Researcher: The target is an Up-regulated in Daf-2 domain-containing protein from Gammaproteobacteria, possibly just one domain of it.

Target sequence: MSRELTMYIRNDSSYDLKSYNITHTWNGHSNNLSGSNLAKGHRSNGQAITSGYNEHDWYTVQVTFADTKESVKMTDFYCDSSKSEKNVTLYIHDKYLDCAYSESKSDPDKHSSSCNKKHWT

Starting minibinder: VSEDERQDESTVRTIIRDYMRENEAANGGAPATAAQVAASMSPQERRFIEKYLRERGMTLAELVALERRLA

Predicted starting complex, target first:
Amino acid sequence: MSRELTMYIRNDSSYDLKSYNITHTWNGHSNNLSGSNLAKGHRSNGQAITSGYNEHDWYTVQVTFADTKESVKMTDFYCDSSKSEKNVTLYIHDKYLDCAYSESKSDPDKHSSSCNKKHWT
Amino acid sequence: VSEDERQDESTVRTIIRDYMRENEAANGGAPATAAQVAASMSPQERRFIEKYLRERGMTLAELVALERRLA
């Protein structure tokens, strides 16, 4: 059984993002969110993703910081959604990536759960 | 053991337990075999879990047996 969520990133790093590229994978479904020039403190436009109540949610993330031109990535970021969540946000920090889900369609920062935090490679 | 390594362990245990339960249900309550758990994994999950097992010097059969004892 599948359902739709909205995926965002938010730039919680010390730098503007020159580019970002995120792929969500669940049960053979893949959806991509990419873009450029995301200012510090800003949230991207939303990307519809397919998830569900079984199987696991995986994210691949690559980001290039504008000021340093440094690129960072995470290829196997695991964070399962629950049954009631409407959106997920991946938070880009200087040294690590984390994420949180929200049951509120209108307020993605009203978190219902957070499930992973890992440092860039 | 780093925080990232603890997170990886938690991820692997969650996935393995989920597939054990799924296959146990499909088996009419009989325990899942390691082969059934392996067959349930996506290619991405297989690569992730195979790397985890290799780094720890474990087999999937050993991990499934351990999780069964903890259940």

How does the binder sit?

Modeller: It leans on helices 1 and 3. Along helix 1, D4 meets target K118 and H119, D8 forms a salt bridge with K118, T11 rests on target Y78, and I15 lies against target H56, W58 and Y78. From helix 3, Q44, E45 and F48 gather around target W58. Every structure and outcome here comes from prediction, and no binding has been measured.

Researcher: The first step makes the binder replacements D4A, D18S and Q44E. What happens?

Modeller: Computed binding goes down sharply, and no reliable pose emerges. Alanine cannot make D4's side-chain hydrogen bonds near target H119. Q44 donates a hydrogen bond to target D76, which glutamate would probably repel instead.

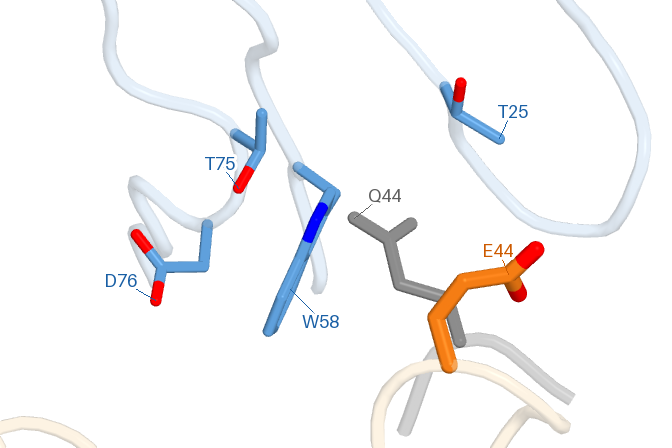
Q44E beside target W58 and D76, with the old side chain gray, the new one orange and target residues blue. Only one of the repeated predictions is pictured each time, with dashes for its possible hydrogen bonds; some don't hold up in repeat predictions, and the text doesn't count them.

Researcher: Back on the starting design, what about D4N, S10R and S42K?

Modeller: This variant is predicted to bind more tightly and becomes the running best. N4 still lies against target K118 and H119 and keeps the hydrogen bond to the H119 backbone. Loop residue K42 reaches target N27, which serine does not, while R10 finds no lasting partner. Binder E45 also gains contact with target H56. No single replacement can claim the credit.

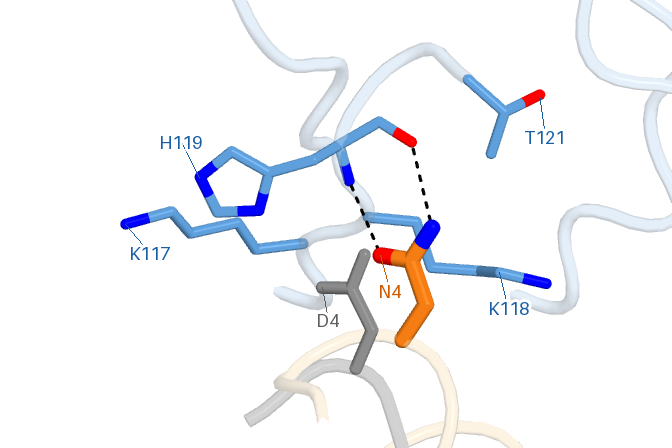
D4N near target K118 and H119.

Researcher: Building on that, E22S, E45R and F48Y?

Modeller: It is a much poorer predicted binder, with no dependable placement. E45 hydrogen-bonds to target H56 and W58, and arginine, a long donor, cannot take over as an acceptor. Y48 also adds a hydroxyl where phenylalanine meets target W58 and D76.

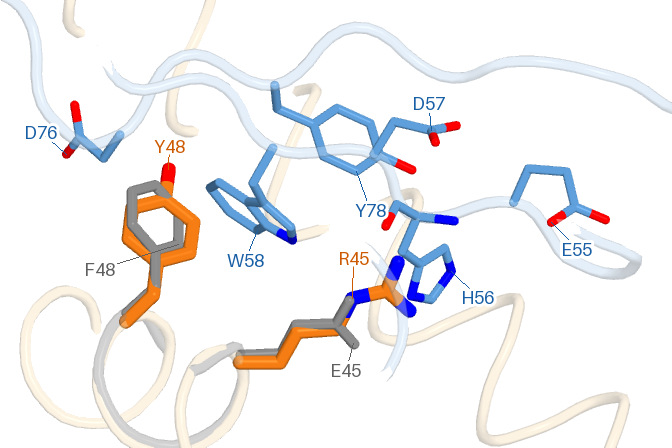
E45R and F48Y overlaid on the earlier pose, near target H56, W58 and D76.

Researcher: And K42H, E45R and F48V?

Modeller: These are predicted to weaken binding greatly, leaving the pose uncertain. Arginine at 45 is again a suspect, though the lysine touching target N27 and the ring against target W58 go too.

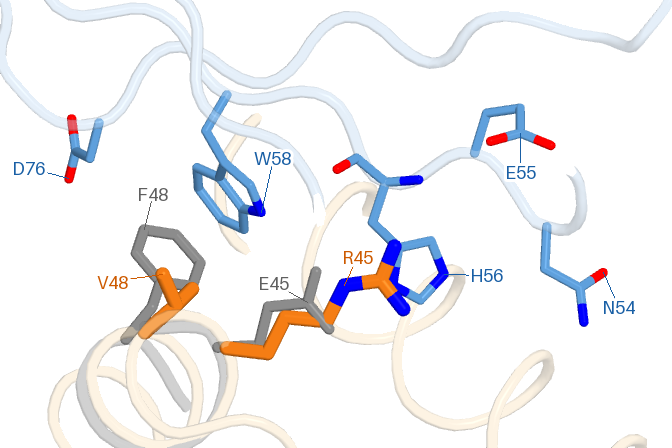
E45R and F48V overlaid on the earlier pose, near target H56 and W58.

Researcher: How do N4L, Y19F and Q44H fare?

Modeller: The design is predicted to bind far more weakly. L4 leaves target K118 and H119 for T121, and binder E45 loses its hydrogen bond to target W58. Those losses may outweigh H44's new hydrogen bond to target D76. F19 touches target H56, as tyrosine does.

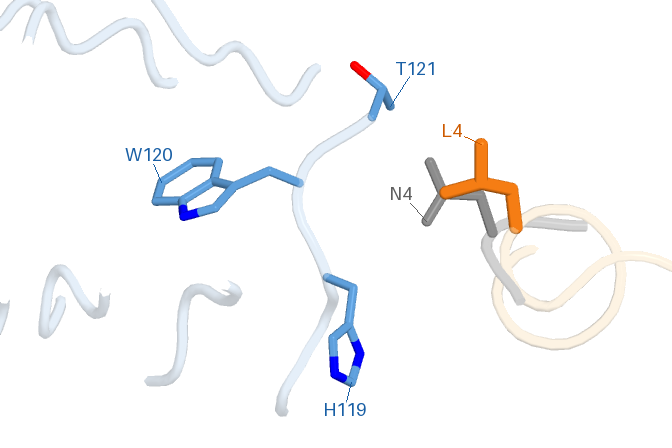
N4L near target H119 and T121, with the old binder overlaid on the new pose.

Researcher: What about T14I, A30R and E45D?

Modeller: Computed binding goes up, and all three carry forward into the running best. The shorter D45 keeps the hydrogen bonds to target H56 and W58. I14 gives target Y78 a more hydrophobic neighbour than threonine, and binder K42 gains a salt bridge to target E55. R30 has no regular target contact. Any of these could contribute.

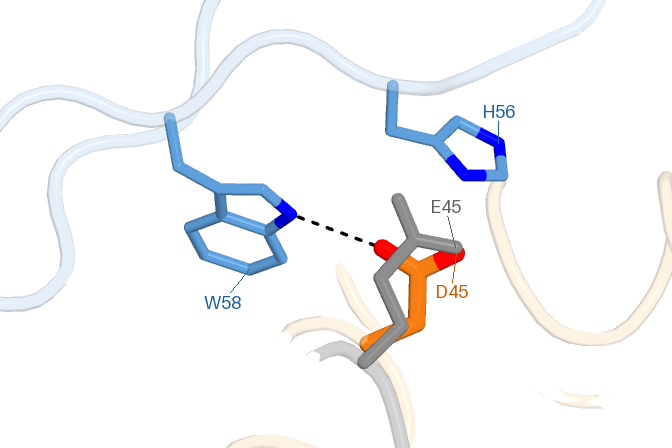
E45D beside target H56 and W58.

Researcher: Next, D8N, T11A and F48M?

Modeller: They make a far poorer predicted binder, whose position is unresolved. Neutral asparagine cannot keep D8's salt bridge to target K118, alanine offers target Y78 less surface, and methionine puts a flexible chain where a ring meets target W58.

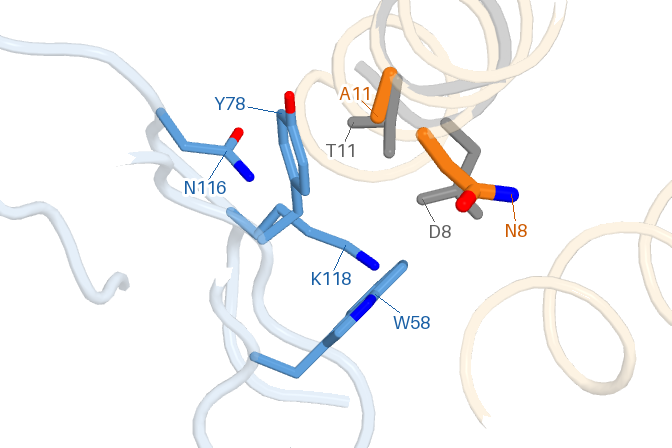
T11A and D8N overlaid on the earlier pose, near target Y78 and K118.

Researcher: Suppose the step is I14A, E22D and K42L.

Modeller: Computed binding falls steeply, without a trustworthy pose. A14 has little to lay against target Y78, and leucine cannot pair with target E55 as lysine does. E22 only grazes target N54, so shortening it seems a less likely cause.

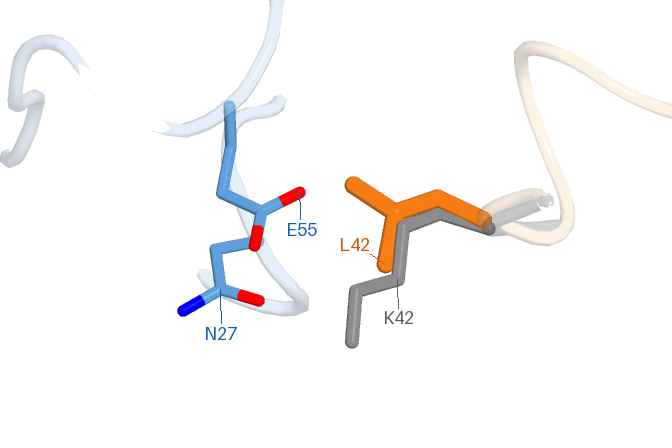
K42L overlaid on the earlier pose, near target N27 and E55.

Researcher: E3R, Q7E and D45N?

Modeller: That combination is predicted to weaken binding substantially. R3 still touches target H119, and N45 preserves the hydrogen bonds to target H56 and W58. E7 now bonds to H119 and its backbone, while binder N4 loses its hold there. The exchange may be unfavorable, or the altered charges may matter.

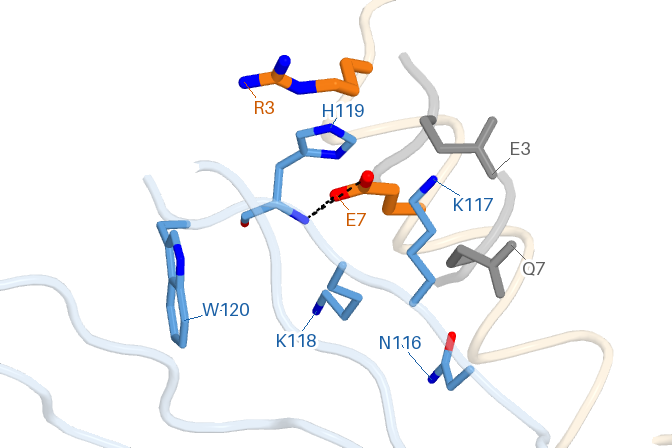
Q7E and E3R near target K118 and H119.

Researcher: What comes of N4T, Q7N and E22W?

Modeller: The variant is predicted to bind much more weakly. N7 stays against target K118, and W22 spreads over target N54, E55 and H56. However, T4 merely brushes target T121, so the added surface apparently fails to make up for N4's hydrogen bond to the target backbone.

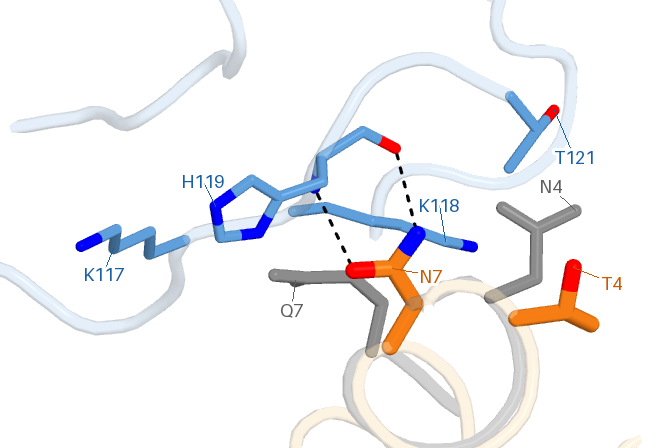
Q7N and N4T near target K118, H119 and T121, with the old binder overlaid on the new pose.

Researcher: And N4Y, E22D and K42I?

Modeller: Computed binding drops heavily, and the binder has no settled placement. Tyrosine may be too bulky for N4's place beside target H119, and isoleucine gives up the charge that pairs with target E55.

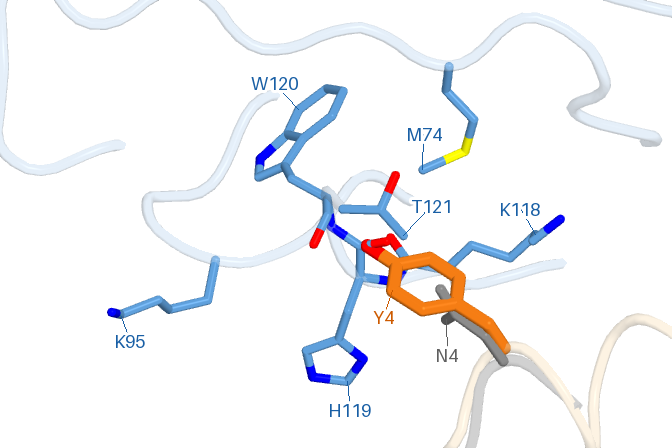
N4Y overlaid on the earlier pose, near target K118 and H119.

Researcher: How about E22K, F48V and K51N?

Modeller: Predicted binding is about the same, so the running best stays. K22 gains a salt bridge to target E55 and a hydrogen bond to the target N54 backbone, while N51 loses lysine's salt bridge to target D76. These may offset each other. V48 still contacts target W58 and D76, so a ring there is dispensable in this combination.

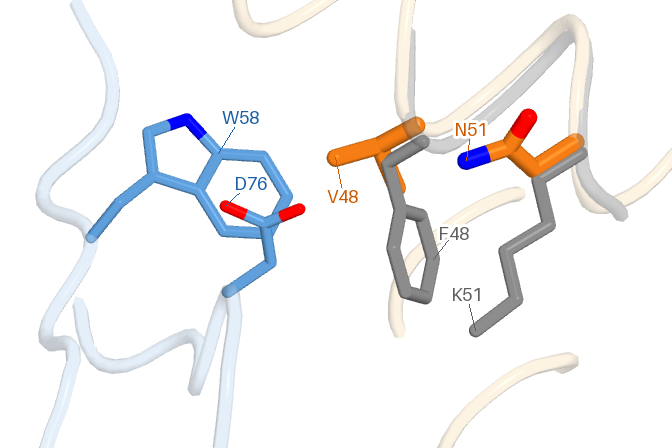
F48V and K51N beside target W58 and D76.

Researcher: Y19F, E22Q and F48H?

Modeller: This is a considerably poorer predicted binder. F19 rests on target H56, Q22 has no stable partner, and H48 keeps contact with target W58 and D76. Binder I14 loses target Y78, and Q7 moves from target K118 to N116. Histidine may be too polar here, but the contacts leave the size of the drop unexplained.

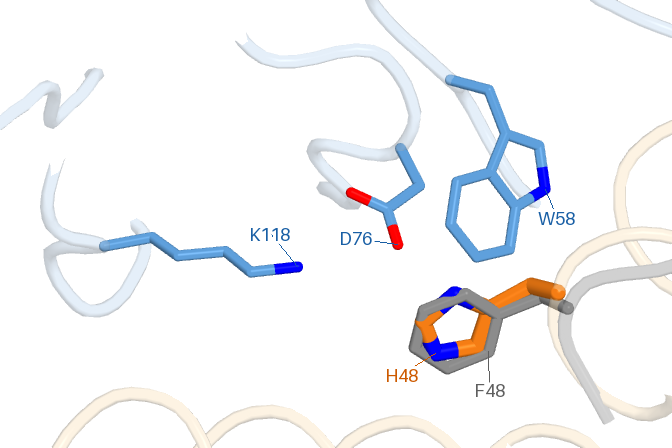
F48H near target W58 and D76.

Researcher: What do N4H, Q44V and F48I do?

Modeller: They are predicted to weaken binding severely, with no credible pose. Histidine may not reproduce N4's bond to the target H119 backbone. Both helix 3 replacements also put branched side chains against target W58, possibly disturbing the fit.

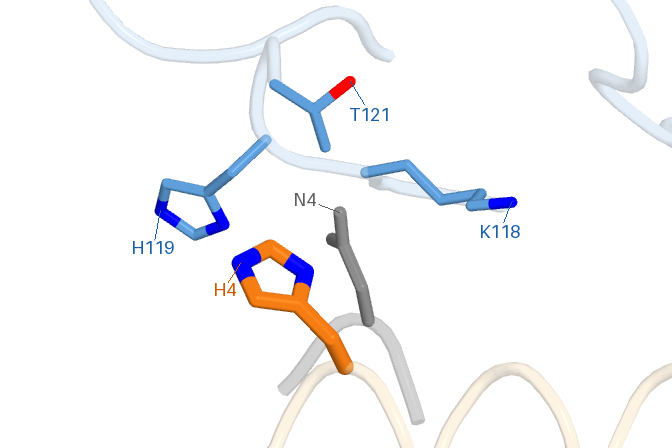
N4H overlaid on the earlier pose, near target K118 and H119.

Researcher: Then E3L, K42Y and Q44L?

Modeller: Computed binding goes down a long way. L3 keeps contact with target H119, and L44 touches target T25 as well as W58. Y42 lies against target N27, and the salt bridge to target E55 is gone. Extra hydrophobic contact seems a poor trade for that charge pair.

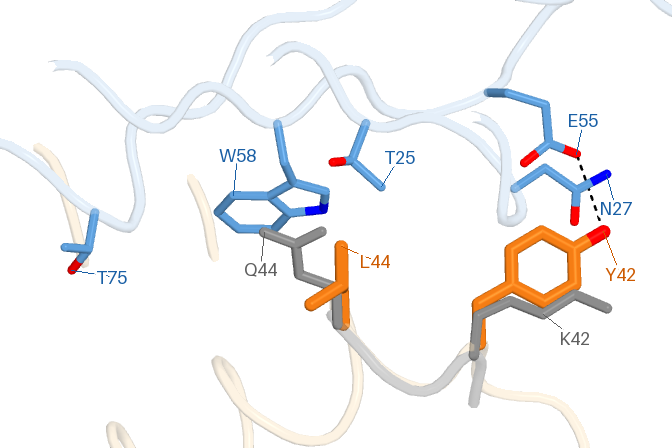
K42Y and Q44L near target T25, N27, E55 and W58.

Researcher: What about N4D, D8Q and T11A?

Modeller: The design is predicted to bind far more weakly, and its pose is unreliable. Aspartate at 4 docks well in the starting design, so suspicion falls more on losing D8's salt bridge to target K118 and trimming T11 beside target Y78.

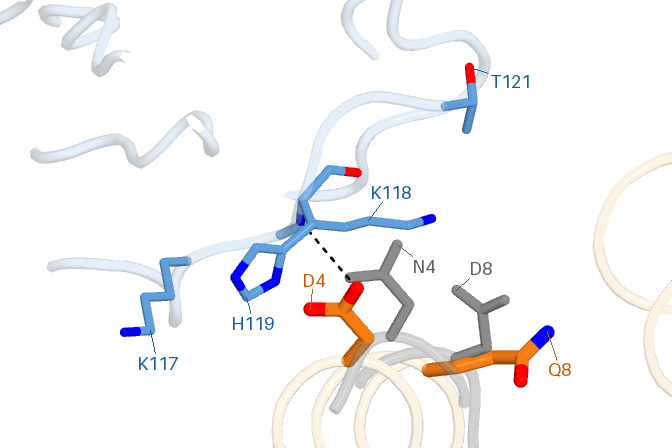
N4D and D8Q near target K118 and H119.

Researcher: T11A, I14H and K42G?

Modeller: The result is a much poorer predicted binder, in a shifted pose. A11 touches target W58 and Y78, but H14 leaves Y78 for target D76, and G42 has no side chain to reach target E55. Losing both the hydrophobic contact and the salt bridge may let the binder slide.

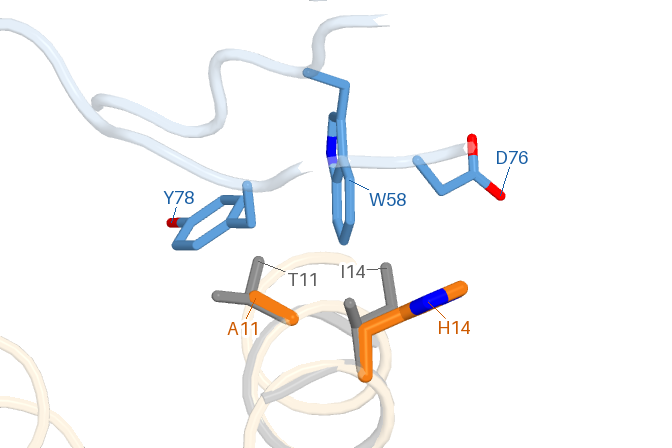
T11A and I14H near target W58, D76 and Y78, with the old binder overlaid on the new pose.

Researcher: And E3A, T11I and Q44Y?

Modeller: Computed binding declines sharply, with no convincing placement. A3 has less reach toward target H119, while the larger I11 and Y44 may crowd target Y78 and W58, where threonine and glutamine fit.

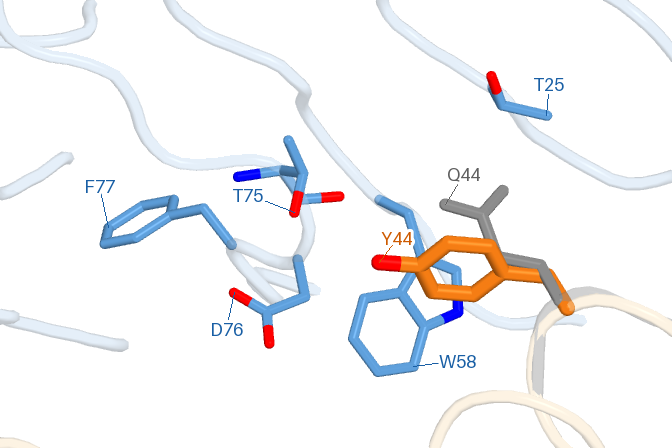
Q44Y overlaid on the earlier pose, near target W58 and D76.

Researcher: How do N4E, D8Q and F48K turn out?

Modeller: They are predicted to weaken binding greatly, and the pose is again in doubt. E4 may be too long for N4's place at target H119, and Q8 lacks the charge for target K118. K48 could pair with target D76, but puts a charge beside the W58 ring.

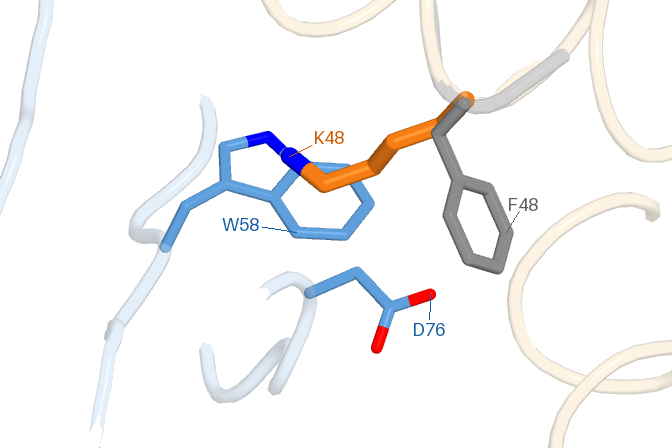
F48K overlaid on the earlier pose, near target W58 and D76.

Researcher: Which design is best overall?

Modeller: The one carrying D4N, S10R, T14I, A30R, S42K and E45D. It is a better predicted binder than the start, with a confidently modelled interface in which R10 also hydrogen-bonds to the target C115 backbone.

Final sequence: VSENERQDERTVRIIIRDYMRENEAANGGRPATAAQVAASMKPQDRRFIEKYLRERGMTLAELVALERRLA

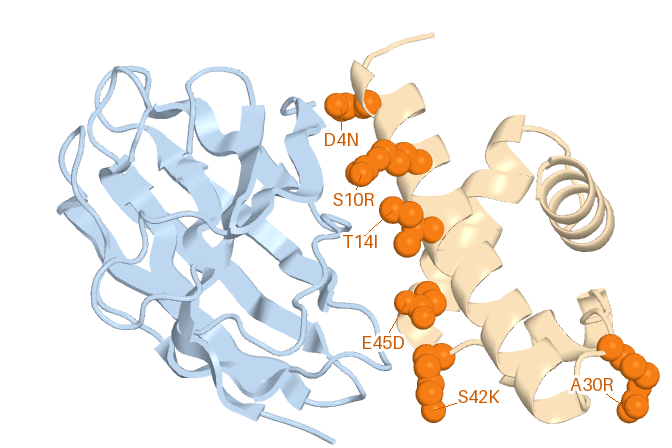
The final complex, with the target pale blue, the binder pale orange and side chains that differ from the start as orange spheres.

Researcher: So what does this target want from a binder?

Modeller: The predictions favor a hydrophobic centre with well-matched polar contacts around it, though the grouped replacements make each preference an inference. Binder T11, I14 and I15 cover target Y78, while I15, Q44 and F48 meet target W58. Valine can serve at 48 in one combination.

At one edge, the predictions favor a compact asparagine or aspartate at binder position 4, bonding to the target H119 backbone, and an acid at 8 for target K118. Position 45 suits a hydrogen-bond acceptor such as aspartate for target H56 and W58. Lysines at 42 and 51 complement target E55 and D76.

They argue against bulky or hydrophobic residues at binder position 4, neutralizing 8 or 42, resizing 11, giving up the isoleucine at 14, arginine at 45 and polar side chains at 48. New contacts at the rim rarely appear to repay the loss of an established one.